The starting design is a 94-residue minibinder that lays its third helix and the preceding loop against a largely helical face of the target, the middle component of a three-component ABC system from Vibrio nigripulchritudo. All structures and outcomes here are computed, with each effect drawn from a comparison of predicted interfaces rather than from measurement.

Target sequence, possibly a single domain: MTMTQATIVYALVSDKKLLSYLSKKGRIVRNVEQLVIDNPDSISNFSSKYISYIPVVFNAIQYLNDMDYIDLKEENLVLKKKKEIPKPSEIGKSADKYFKSSKNISNILSDNISDVFLNLRIEL

Starting binder sequence: DGKEFILYVYNAIKSGKPDYKEIKKRLKKLFKEKFKNVKLSKKTKFLVYLHLLELIFIQVEQLIKENGESEDEKKKEEKDLKKVKKFLKEEYKQ

Predicted structure:
């Protein structure tokens, strides 16, 4: 997973409406275009939220790297296998939504990153 | 704002003689304006800078594809844009 992809993941899961949409049981989201079509209101303000999250995400990435939980190899985040990741039931209720949404988020990120940014209308 | 910088870079590329130092100066100004109220460590500032550069590259490349008059012109402009991006990455490491 690249650092750029991590910024998109954080912005998607930080929006309660988008997270509920992505984590709904049985829902299959094949690409970013489907996400945009089904969620026009959430996408209309996505750019400003995304930009505001950039410092937060990169501070968190740097913290995880400083604490030796991840390695930064160029643009890639690599999890160090010495750390065990708890199951959703061990973390709490909101973590369950994060795990349920992961496949749909992966599908959204499978496209070219330039196309993802254009569909999400990310502007500086 | 960010649109003004993106248009500046696009026009510099289209002119065929981009002023790399002026582009660097304007990018630093944009970075300061976007993140002036946020405390970032030196390492984190570098990562955010690289990310901002990637976002700019995507949008300038889109302008080249939308407004190029020939495939040869588009290819040359994209090649020049990559040179600018490489320059800006290398200059920040100082």
């Amino acid at each position: 997973m690249t650092m750029t992809q991590a910024t998109i993941v954080y912005a998607l899961v930080s929006d309660k409406k988008l997270l509920s949409y992505l984590s709904k049981k049985g829902r299959i989201v094949r690409n970013v275009e489907q996400l945009v079509i089904d969620n026009p209101d959430s996408i209309s303000n996505f750019s400003s939220k995304y930009i505001s999250y950039i410092p937060v995400v990169f501070n968190a990435i740097q913290y995880l790297n400083d604490m030796d939980y991840i390695d930064l190899k160029e643009e890639n985040l690599v999890l160090k296998k010495k750390k065990e990741i708890p199951k959703p039931s061990e973390i709490g209720k909101s973590a369950d939504k994060y795990f349920k949404s992961s496949k749909n988020i992966s599908n959204i990120l499978s496209d070219n990153i330039s196309d993802v940014f254009l569909n999400l209308r990310i502007e500086l | 704002d960010g649109k003004e910088f993106i248009l500046y870079v696009y026009n510099a590329i289209k002119s065929g003689k981009p002023d790399y130092k002026e582009i660097k100066k304007r990018l630093k100004k944009l970075f300061k304006e976007k993140f002036k109220n946020v405390k970032l460590s030196k390492k984190t500032k570098f990562l955010v800078y690289l990310h901002l550069l990637e976002l700019i590259f995507i949008q300038v490349e889109q302008l080249i594809k939308e407004n190029g008059e020939s495939e040869d012109e588009k290819k040359k402009e994209e090649k020049d844009l990559k040179k600018v991006k490489k320059f800006l990455k290398e200059e920040y490491k100082q």

The binder's Phe35, Val38 and Leu40 gather around target Pro55. Along helix 3, binder Thr44, Leu47, Val48 and His51 meet target Phe58, while binder Leu52, Leu55, Ile56, Ile58 and Gln62 cover a patch formed by target Ser114, Phe117, Leu118 and Leu124. Every substitution below is in the binder and is compared with the baseline, the best design up to that point.

## Trial 1: K3R, H51T, Q59I

His51 packs against target Thr4, Ile54 and Phe58 and hydrogen-bonds to target Tyr50, whereas Lys3 and Gln59 only graze the target's C-terminal end. Carrying K3R, H51T and Q59I, the design is predicted to bind more weakly than the baseline. It has no reliable pose. Threonine may be too short to replace the histidine ring, but its effect cannot be separated from the others.

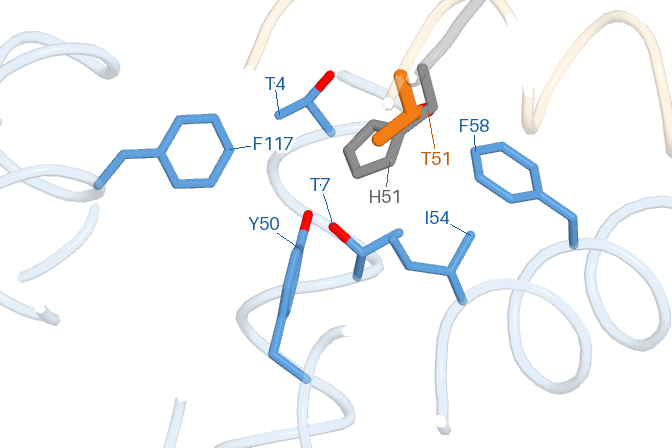
H51T beside target Thr4, Tyr50, Ile54 and Phe58, with the old side chain gray, the new one orange and target residues blue. Each close-up shows one of several predicted models, with close polar atoms joined by dashes; only those that persist from model to model count as bonds in the text.

## Trial 2: K43S

Lys43, early in helix 3, rests against target Gln62. K43S is computed to be neutral for binding, and the baseline stands. The serine hydrogen-bonds to the same glutamine, so one modest contact appears to replace another.

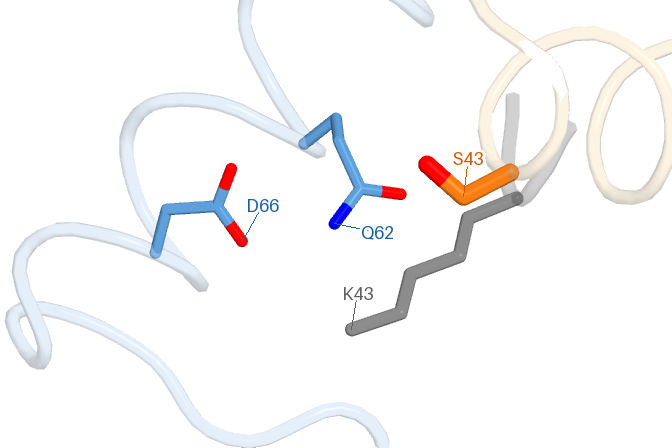
K43S with target Gln62 and Asp66.

## Trial 3: F35V, K43F, L52V

Phe35 lies on target Ile54 and Pro55, Lys43 on target Gln62, and Leu52 on target Leu124. For F35V, K43F and L52V together, the predicted result is worse, and the set is dropped. The binder cannot be placed with confidence. Shrinking two hydrophobic side chains could leave gaps, although the new phenylalanine may also contribute.

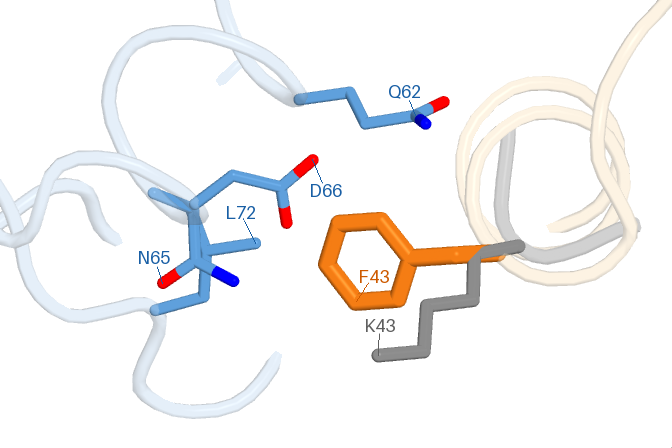
K43F with target Gln62, Asn65, Asp66 and Leu72.

## Trial 4: K3H, K34L

Lys3 in helix 1 brushes target Glu123. Lys34 in helix 2 packs against target Leu124 and hydrogen-bonds to its backbone. In a word, the predicted effect of K3H with K34L is neutral, so neither is kept. His3 makes no lasting contact, Leu34 just reaches target Ile51, and binder His51 gains a hydrogen bond to target Thr4. The lysine's backbone bond seems dispensable in this setting.

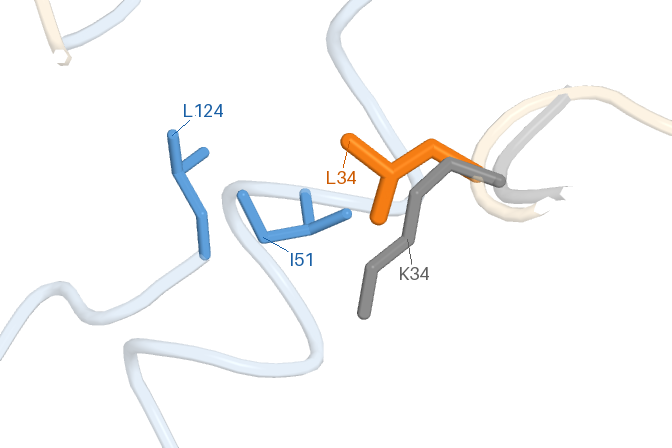
K34L with target Ile51 and Leu124.

## Trial 5: L40V, T44S, L52M

Leu40 covers target Pro55, Thr44 meets target Phe58 and Asn59, and Leu52 touches target Leu124. Computed against the baseline, the combination of L40V, T44S and L52M is negative for binding. No dependable pose emerges. Each change is conservative, but trimming two side chains and making a third more flexible may together loosen the fit.

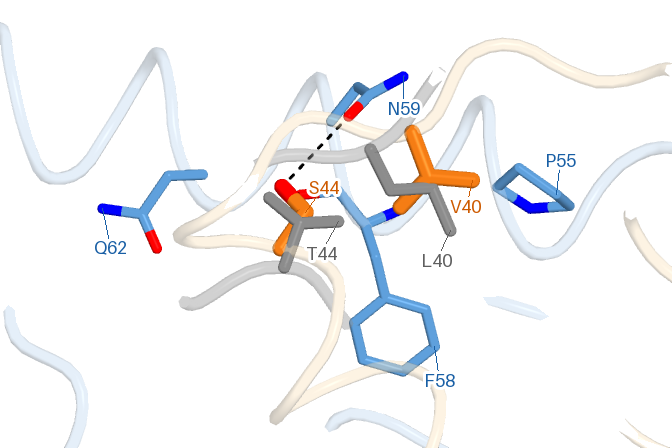
T44S and L40V with target Pro55, Phe58, Asn59 and Gln62.

## Trial 6: K43N

K43N replaces the lysine lying against target Gln62 with a shorter, uncharged amide. The prediction places it level with the baseline, which is retained. Asn43 hardly reaches the glutamine. Together with the serine result, this suggests that the position needs neither length nor positive charge.

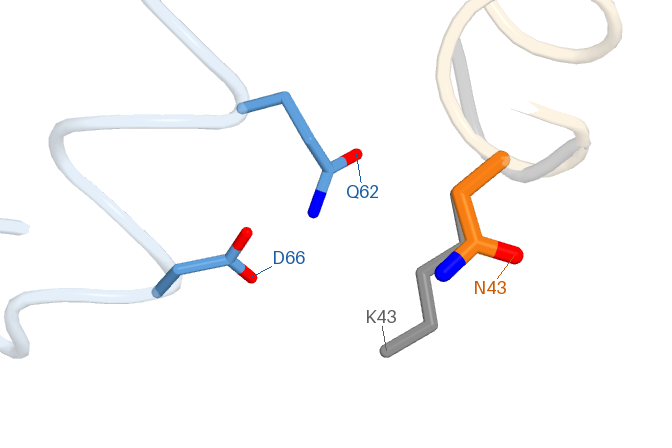
K43N with target Gln62 and Asp66.

## Trial 7: K34S, L47K

Lys34 contacts the side chain and backbone of target Leu124, and Leu47 packs against target Met3 and Phe58. With K34S and L47K, the design is expected to be a weaker binder than the baseline. Its placement is uncertain. Since an earlier variant tolerates losing Lys34, the likelier cause is the charge introduced on a hydrophobic surface at position 47, though neither change is tested alone.

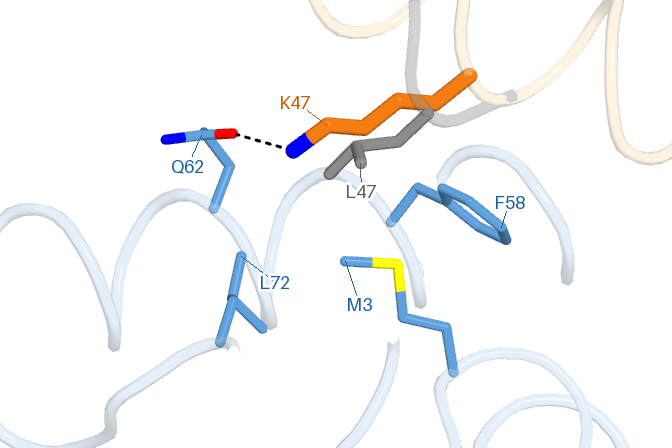
L47K with target Met3, Phe58, Gln62 and Leu72.

## Trial 8: K39L

Lys39, in the loop before helix 3, makes only glancing contact with target Asn59. K39L is predicted to be binding-neutral and is not adopted. The leucine is just as peripheral, so its hydrophobic surface probably finds little to bury against.

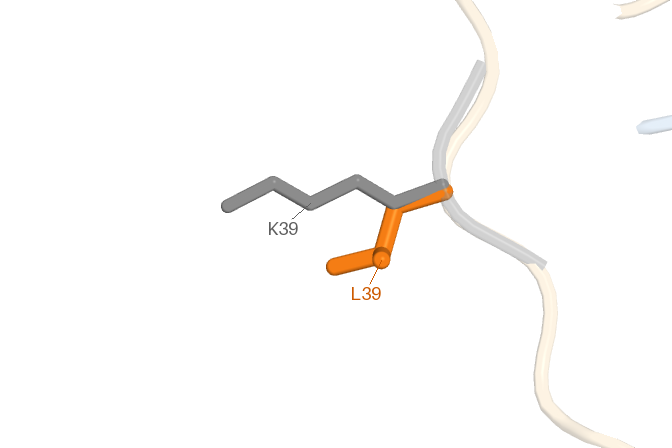
K39L, with no target residue close enough to be drawn.

## Trial 9: I6M, L55F, Q59F

Leu55 sits against target Phe117 and Leu124. Ile6 skims target Leu124, and Gln59 skims target Ile122, Glu123 and Leu124. The predicted verdict on I6M, L55F and Q59F is worse, leaving the baseline unchanged. The complex has no well-defined arrangement. Two new rings a helical turn apart might crowd this patch, but no single substitution can be blamed.

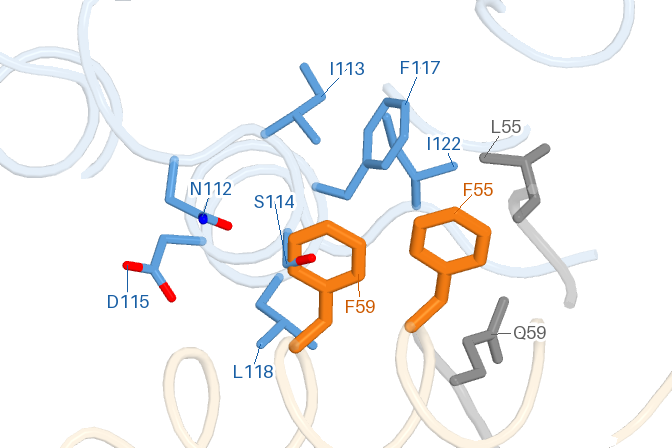
L55F and Q59F laid onto the earlier design's pose, near target Ser114, Phe117, Leu118 and Ile122.

## Trial 10: K36P

Lys36 lies in the loop after helix 2 and has no persistent contact with the target. K36P is predicted to be far better for binding, and it becomes the baseline.

Pro36 makes no steady contact either. However, binder Lys34 and Phe35 now pack against target Ile51, and binder Lys89 forms a salt bridge with target Glu75, while binder Leu52 loses its contact with target Leu124. Proline restricts the backbone, so it may hold the loop in a shape that presents its neighbors to the target.

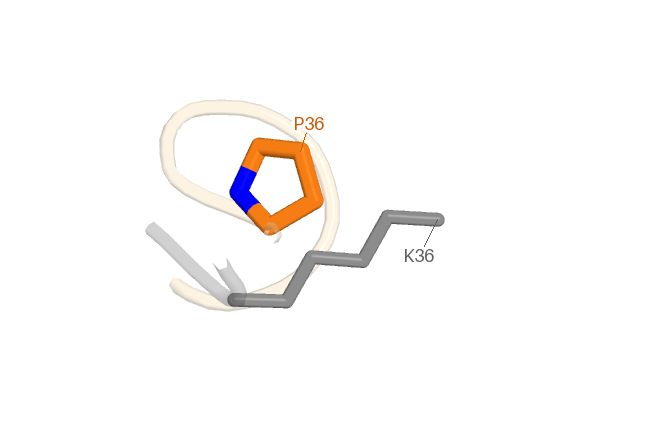
K36P, with no target residue near enough to be shown.

## Trial 11: L55R

L55R puts a long, charged side chain in place of the leucine on target Phe117 and Leu124. Against the new baseline, the computed outcome is strongly negative, and the leucine stays. Arg55 still touches both residues, and binder Ile6 gains contact with target Leu124. But binder Lys34 and Phe35 lose target Ile51, and binder Ile58 loses target Phe117. A partly buried charge with no acidic partner probably unsettles the surrounding packing.

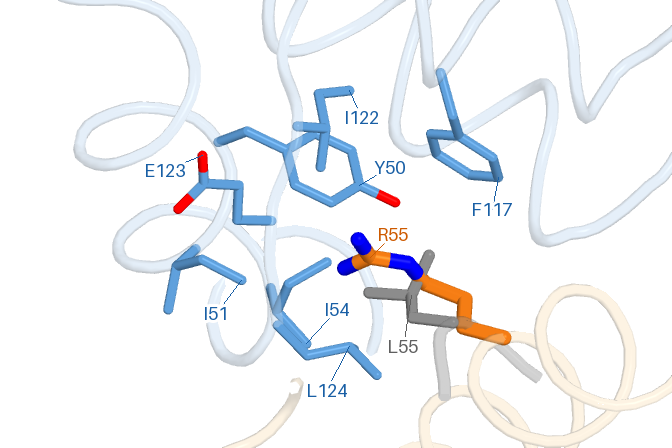
L55R with target Ile51, Ile54, Phe117 and Leu124.

## Trial 12: H51E, L55I, Q59N

In the baseline, His51 contacts target Thr4, Thr7, Ile54 and Phe58 and hydrogen-bonds to target Tyr50. Leu55 meets target Phe117 and Leu124, and Gln59 hydrogen-bonds to the backbone of target Ile122. The prediction puts H51E, L55I and Q59N far below the baseline. No trustworthy pose is available to explain this. A charge in the largely nonpolar site around position 51 is one plausible cause.

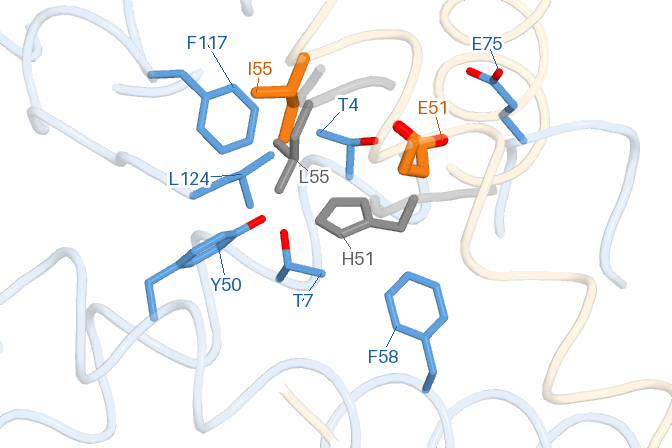
H51E and L55I laid onto the earlier design's pose, near target Thr4, Tyr50, Phe58, Phe117 and Leu124.

## Trial 13: I6V, L47W, D80F

Leu47 touches target Met3 and Phe58, while Ile6 in helix 1 and Asp80 in helix 4 have no consistent target contacts. Carrying I6V, L47W and D80F, the design is predicted to bind more strongly, and all three enter the baseline.

Trp47 gives up target Met3 but spans target Phe58, Ile61, Gln62 and Leu72. Binder Glu54 gains a hydrogen bond to target Thr4, and binder Lys85 takes over from Lys89 in the salt bridge to target Glu75. The broad indole ring is the most apparent source of the gain, since Val6 and Phe80 stay off the interface, but their indirect effects cannot be excluded.

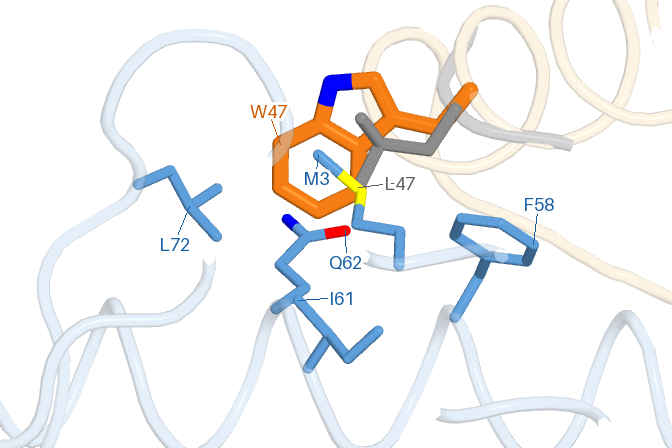
L47W with target Met3, Phe58, Ile61, Gln62 and Leu72.

## Trial 14: L55I, Q62I

Leu55 packs against target Phe117 and Leu124. Binder Gln62 touches target Leu118 and hydrogen-bonds to the backbone of target Ser114. L55I with Q62I is a predicted gain for binding, and both are carried forward.

Ile55 keeps the leucine's partners, and Ile62 trades the hydrogen bond for packing against target Ser114 and Leu118. Binder Leu52 regains target Leu124, binder Ile58 adds target Ile113, and binder Glu61 meets target Ser114. The pair seems to seat the helix more closely on this hydrophobic patch, though the credit cannot be divided. L55I also appears in trial 12, so its value depends on its company or the loss there has another source.

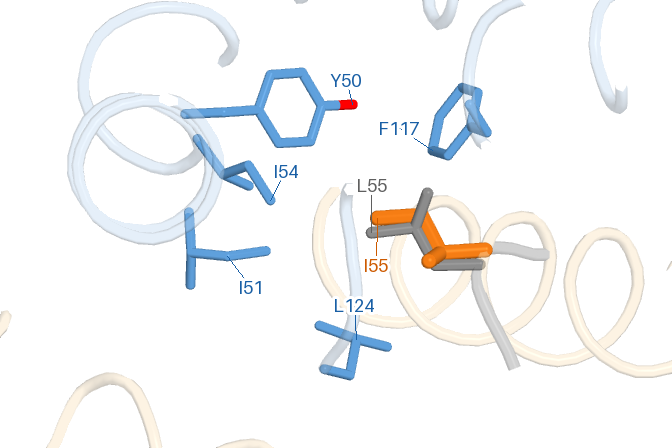
L55I with target Ile51, Ile54, Phe117 and Leu124.

## Trial 15: I58M, E61I

Ile58 lies across target Ile113, Ser114 and Phe117, and Glu61 rests on target Ser114. For I58M with E61I, the computed result is worse, and the baseline holds. Met58 keeps target Ile113 and Phe117, but neither new residue holds target Ser114. Binder Lys65 also loses its hydrogen bond to that serine, and binder His51 loses target Thr7. The loss may reflect this end of the helix easing away from the serine.

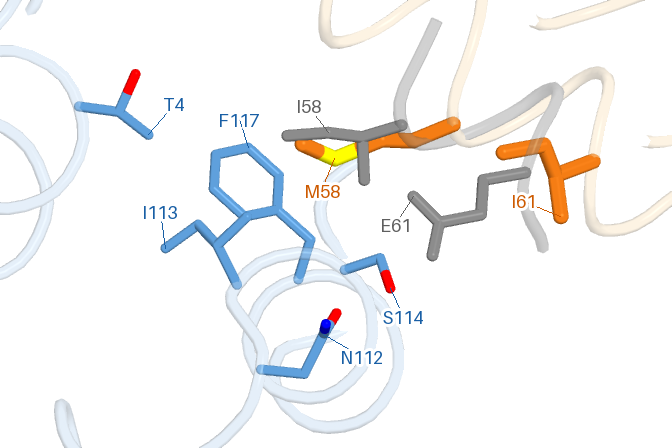
I58M and E61I with target Ile113, Ser114 and Phe117.

## Trial 16: L52F

L52F enlarges the helix 3 side chain that packs against target Leu124. Its predicted binding is much worse, and it is discarded. Phe52 touches the same leucine, so the contacts do not explain the drop. A rigid ring may fit poorly in a space suited to leucine.

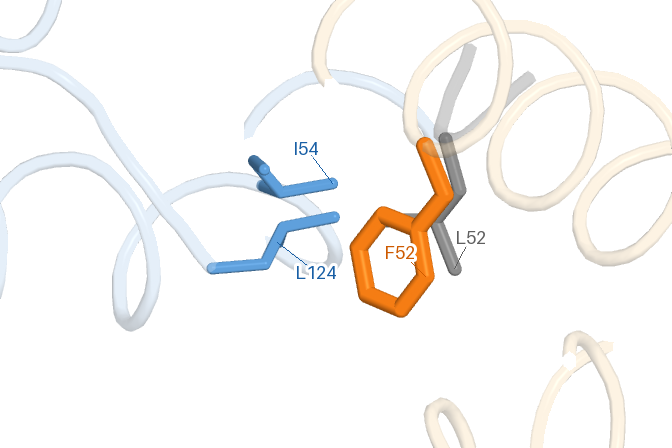
L52F with target Ile54 and Leu124.

## Trial 17: H51E, E54K, Q59N

His51 packs against target Thr4, Thr7, Ile54 and Phe58 and hydrogen-bonds to target Tyr50. Glu54 sits near the like charge of target Glu75, and Gln59 only brushes the target's C-terminal end. Computed against the baseline, H51E, E54K and Q59N together are negative for binding and are not kept.

The new contacts look favorable. Glu51 hydrogen-bonds to target Thr4 and Tyr50 and keeps the histidine's packing except at target Thr7. Lys54 bonds to target Thr4 and forms a salt bridge with target Glu75, and Asn59 bonds to the backbone of target Ile122. The cost of stripping water from Glu51 may outweigh these gains, which would fit trial 12, although both variants also carry Q59N.

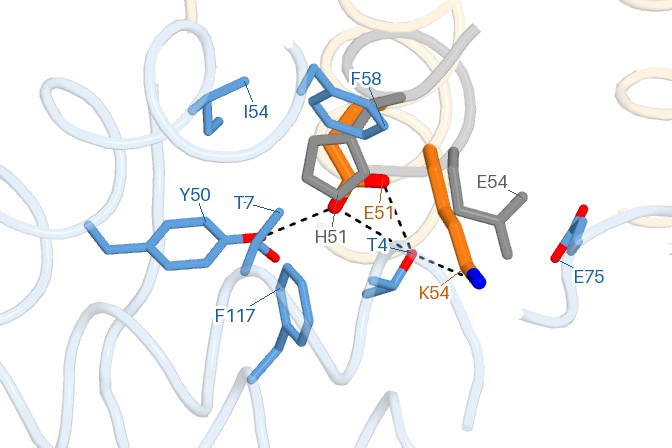
H51E and E54K with target Thr4, Tyr50, Phe58 and Glu75.

## Trial 18: L52Y

L52Y replaces the leucine on target Leu124 with a hydroxyl-bearing ring. The prediction places it far below the baseline. Tyr52 keeps that contact and reaches target Ile54, but binder Phe35 loses its own contact with that isoleucine. The ring may displace its neighbor, and the similar result with phenylalanine points to shape or bulk more than to the hydroxyl.

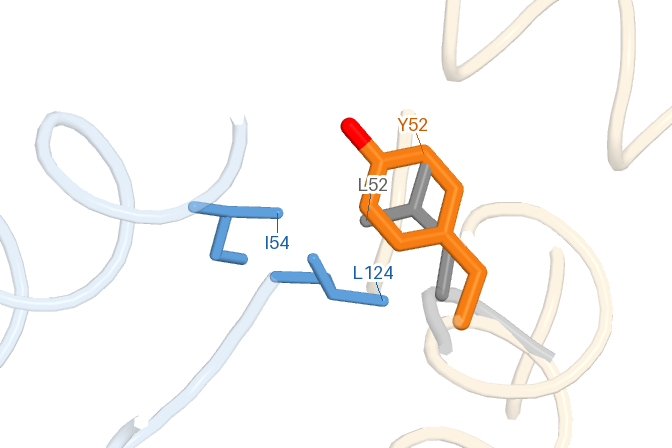
L52Y with target Ile54 and Leu124.

## The resulting design

The best design is the one from trial 14, carrying I6V, K36P, L47W, L55I, Q62I and D80F. It has a confidently modelled interface and is predicted to bind far better than the starting design.

Final binder sequence: DGKEFVLYVYNAIKSGKPDYKEIKKRLKKLFKEKFPNVKLSKKTKFWVYLHLLEIIFIQVEILIKENGESEDEKKKEEKFLKKVKKFLKEEYKQ

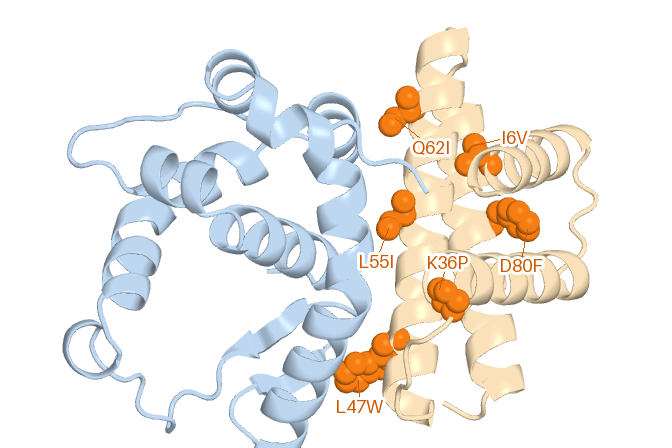
The final complex, with the target pale blue, the binder pale orange and the side chains that differ from the start as orange spheres.

## What the target favors

The predictions favor a continuous, mostly hydrophobic binder face over two neighboring patches. On the first, formed by target Ile51, Ile54, Pro55 and Phe58, the binder places Phe35, Val38, Leu40, Thr44 and Val48. Proline at binder position 36 gives the one large gain traceable to a single substitution, probably by shaping the loop. A broad hydrophobic side chain appears to suit position 47, where tryptophan extends to target Ile61 and Leu72. Histidine at 51 combines packing with a hydrogen bond to target Tyr50, and every variant replacing it fares worse, always alongside other changes.

On the second patch, formed by target Ile113, Phe117, Leu118 and Leu124, the predictions favor branched aliphatic side chains: leucine at binder position 52 and isoleucine at 55, 56, 58 and 62. Polar residues suit the rim, where binder Glu61 and Lys65 meet target Ser114 and binder Lys85 pairs with target Glu75. Binder positions 39 and 43 tolerate the single changes tried, without benefit.

The clearest things to avoid are aromatic rings at binder position 52 and arginine at 55. Evidence from combined substitutions also argues against charge at 47 or 51 and against shrinking the residues that cover the first patch. Added hydrogen bonds and salt bridges do not by themselves ensure better predicted binding.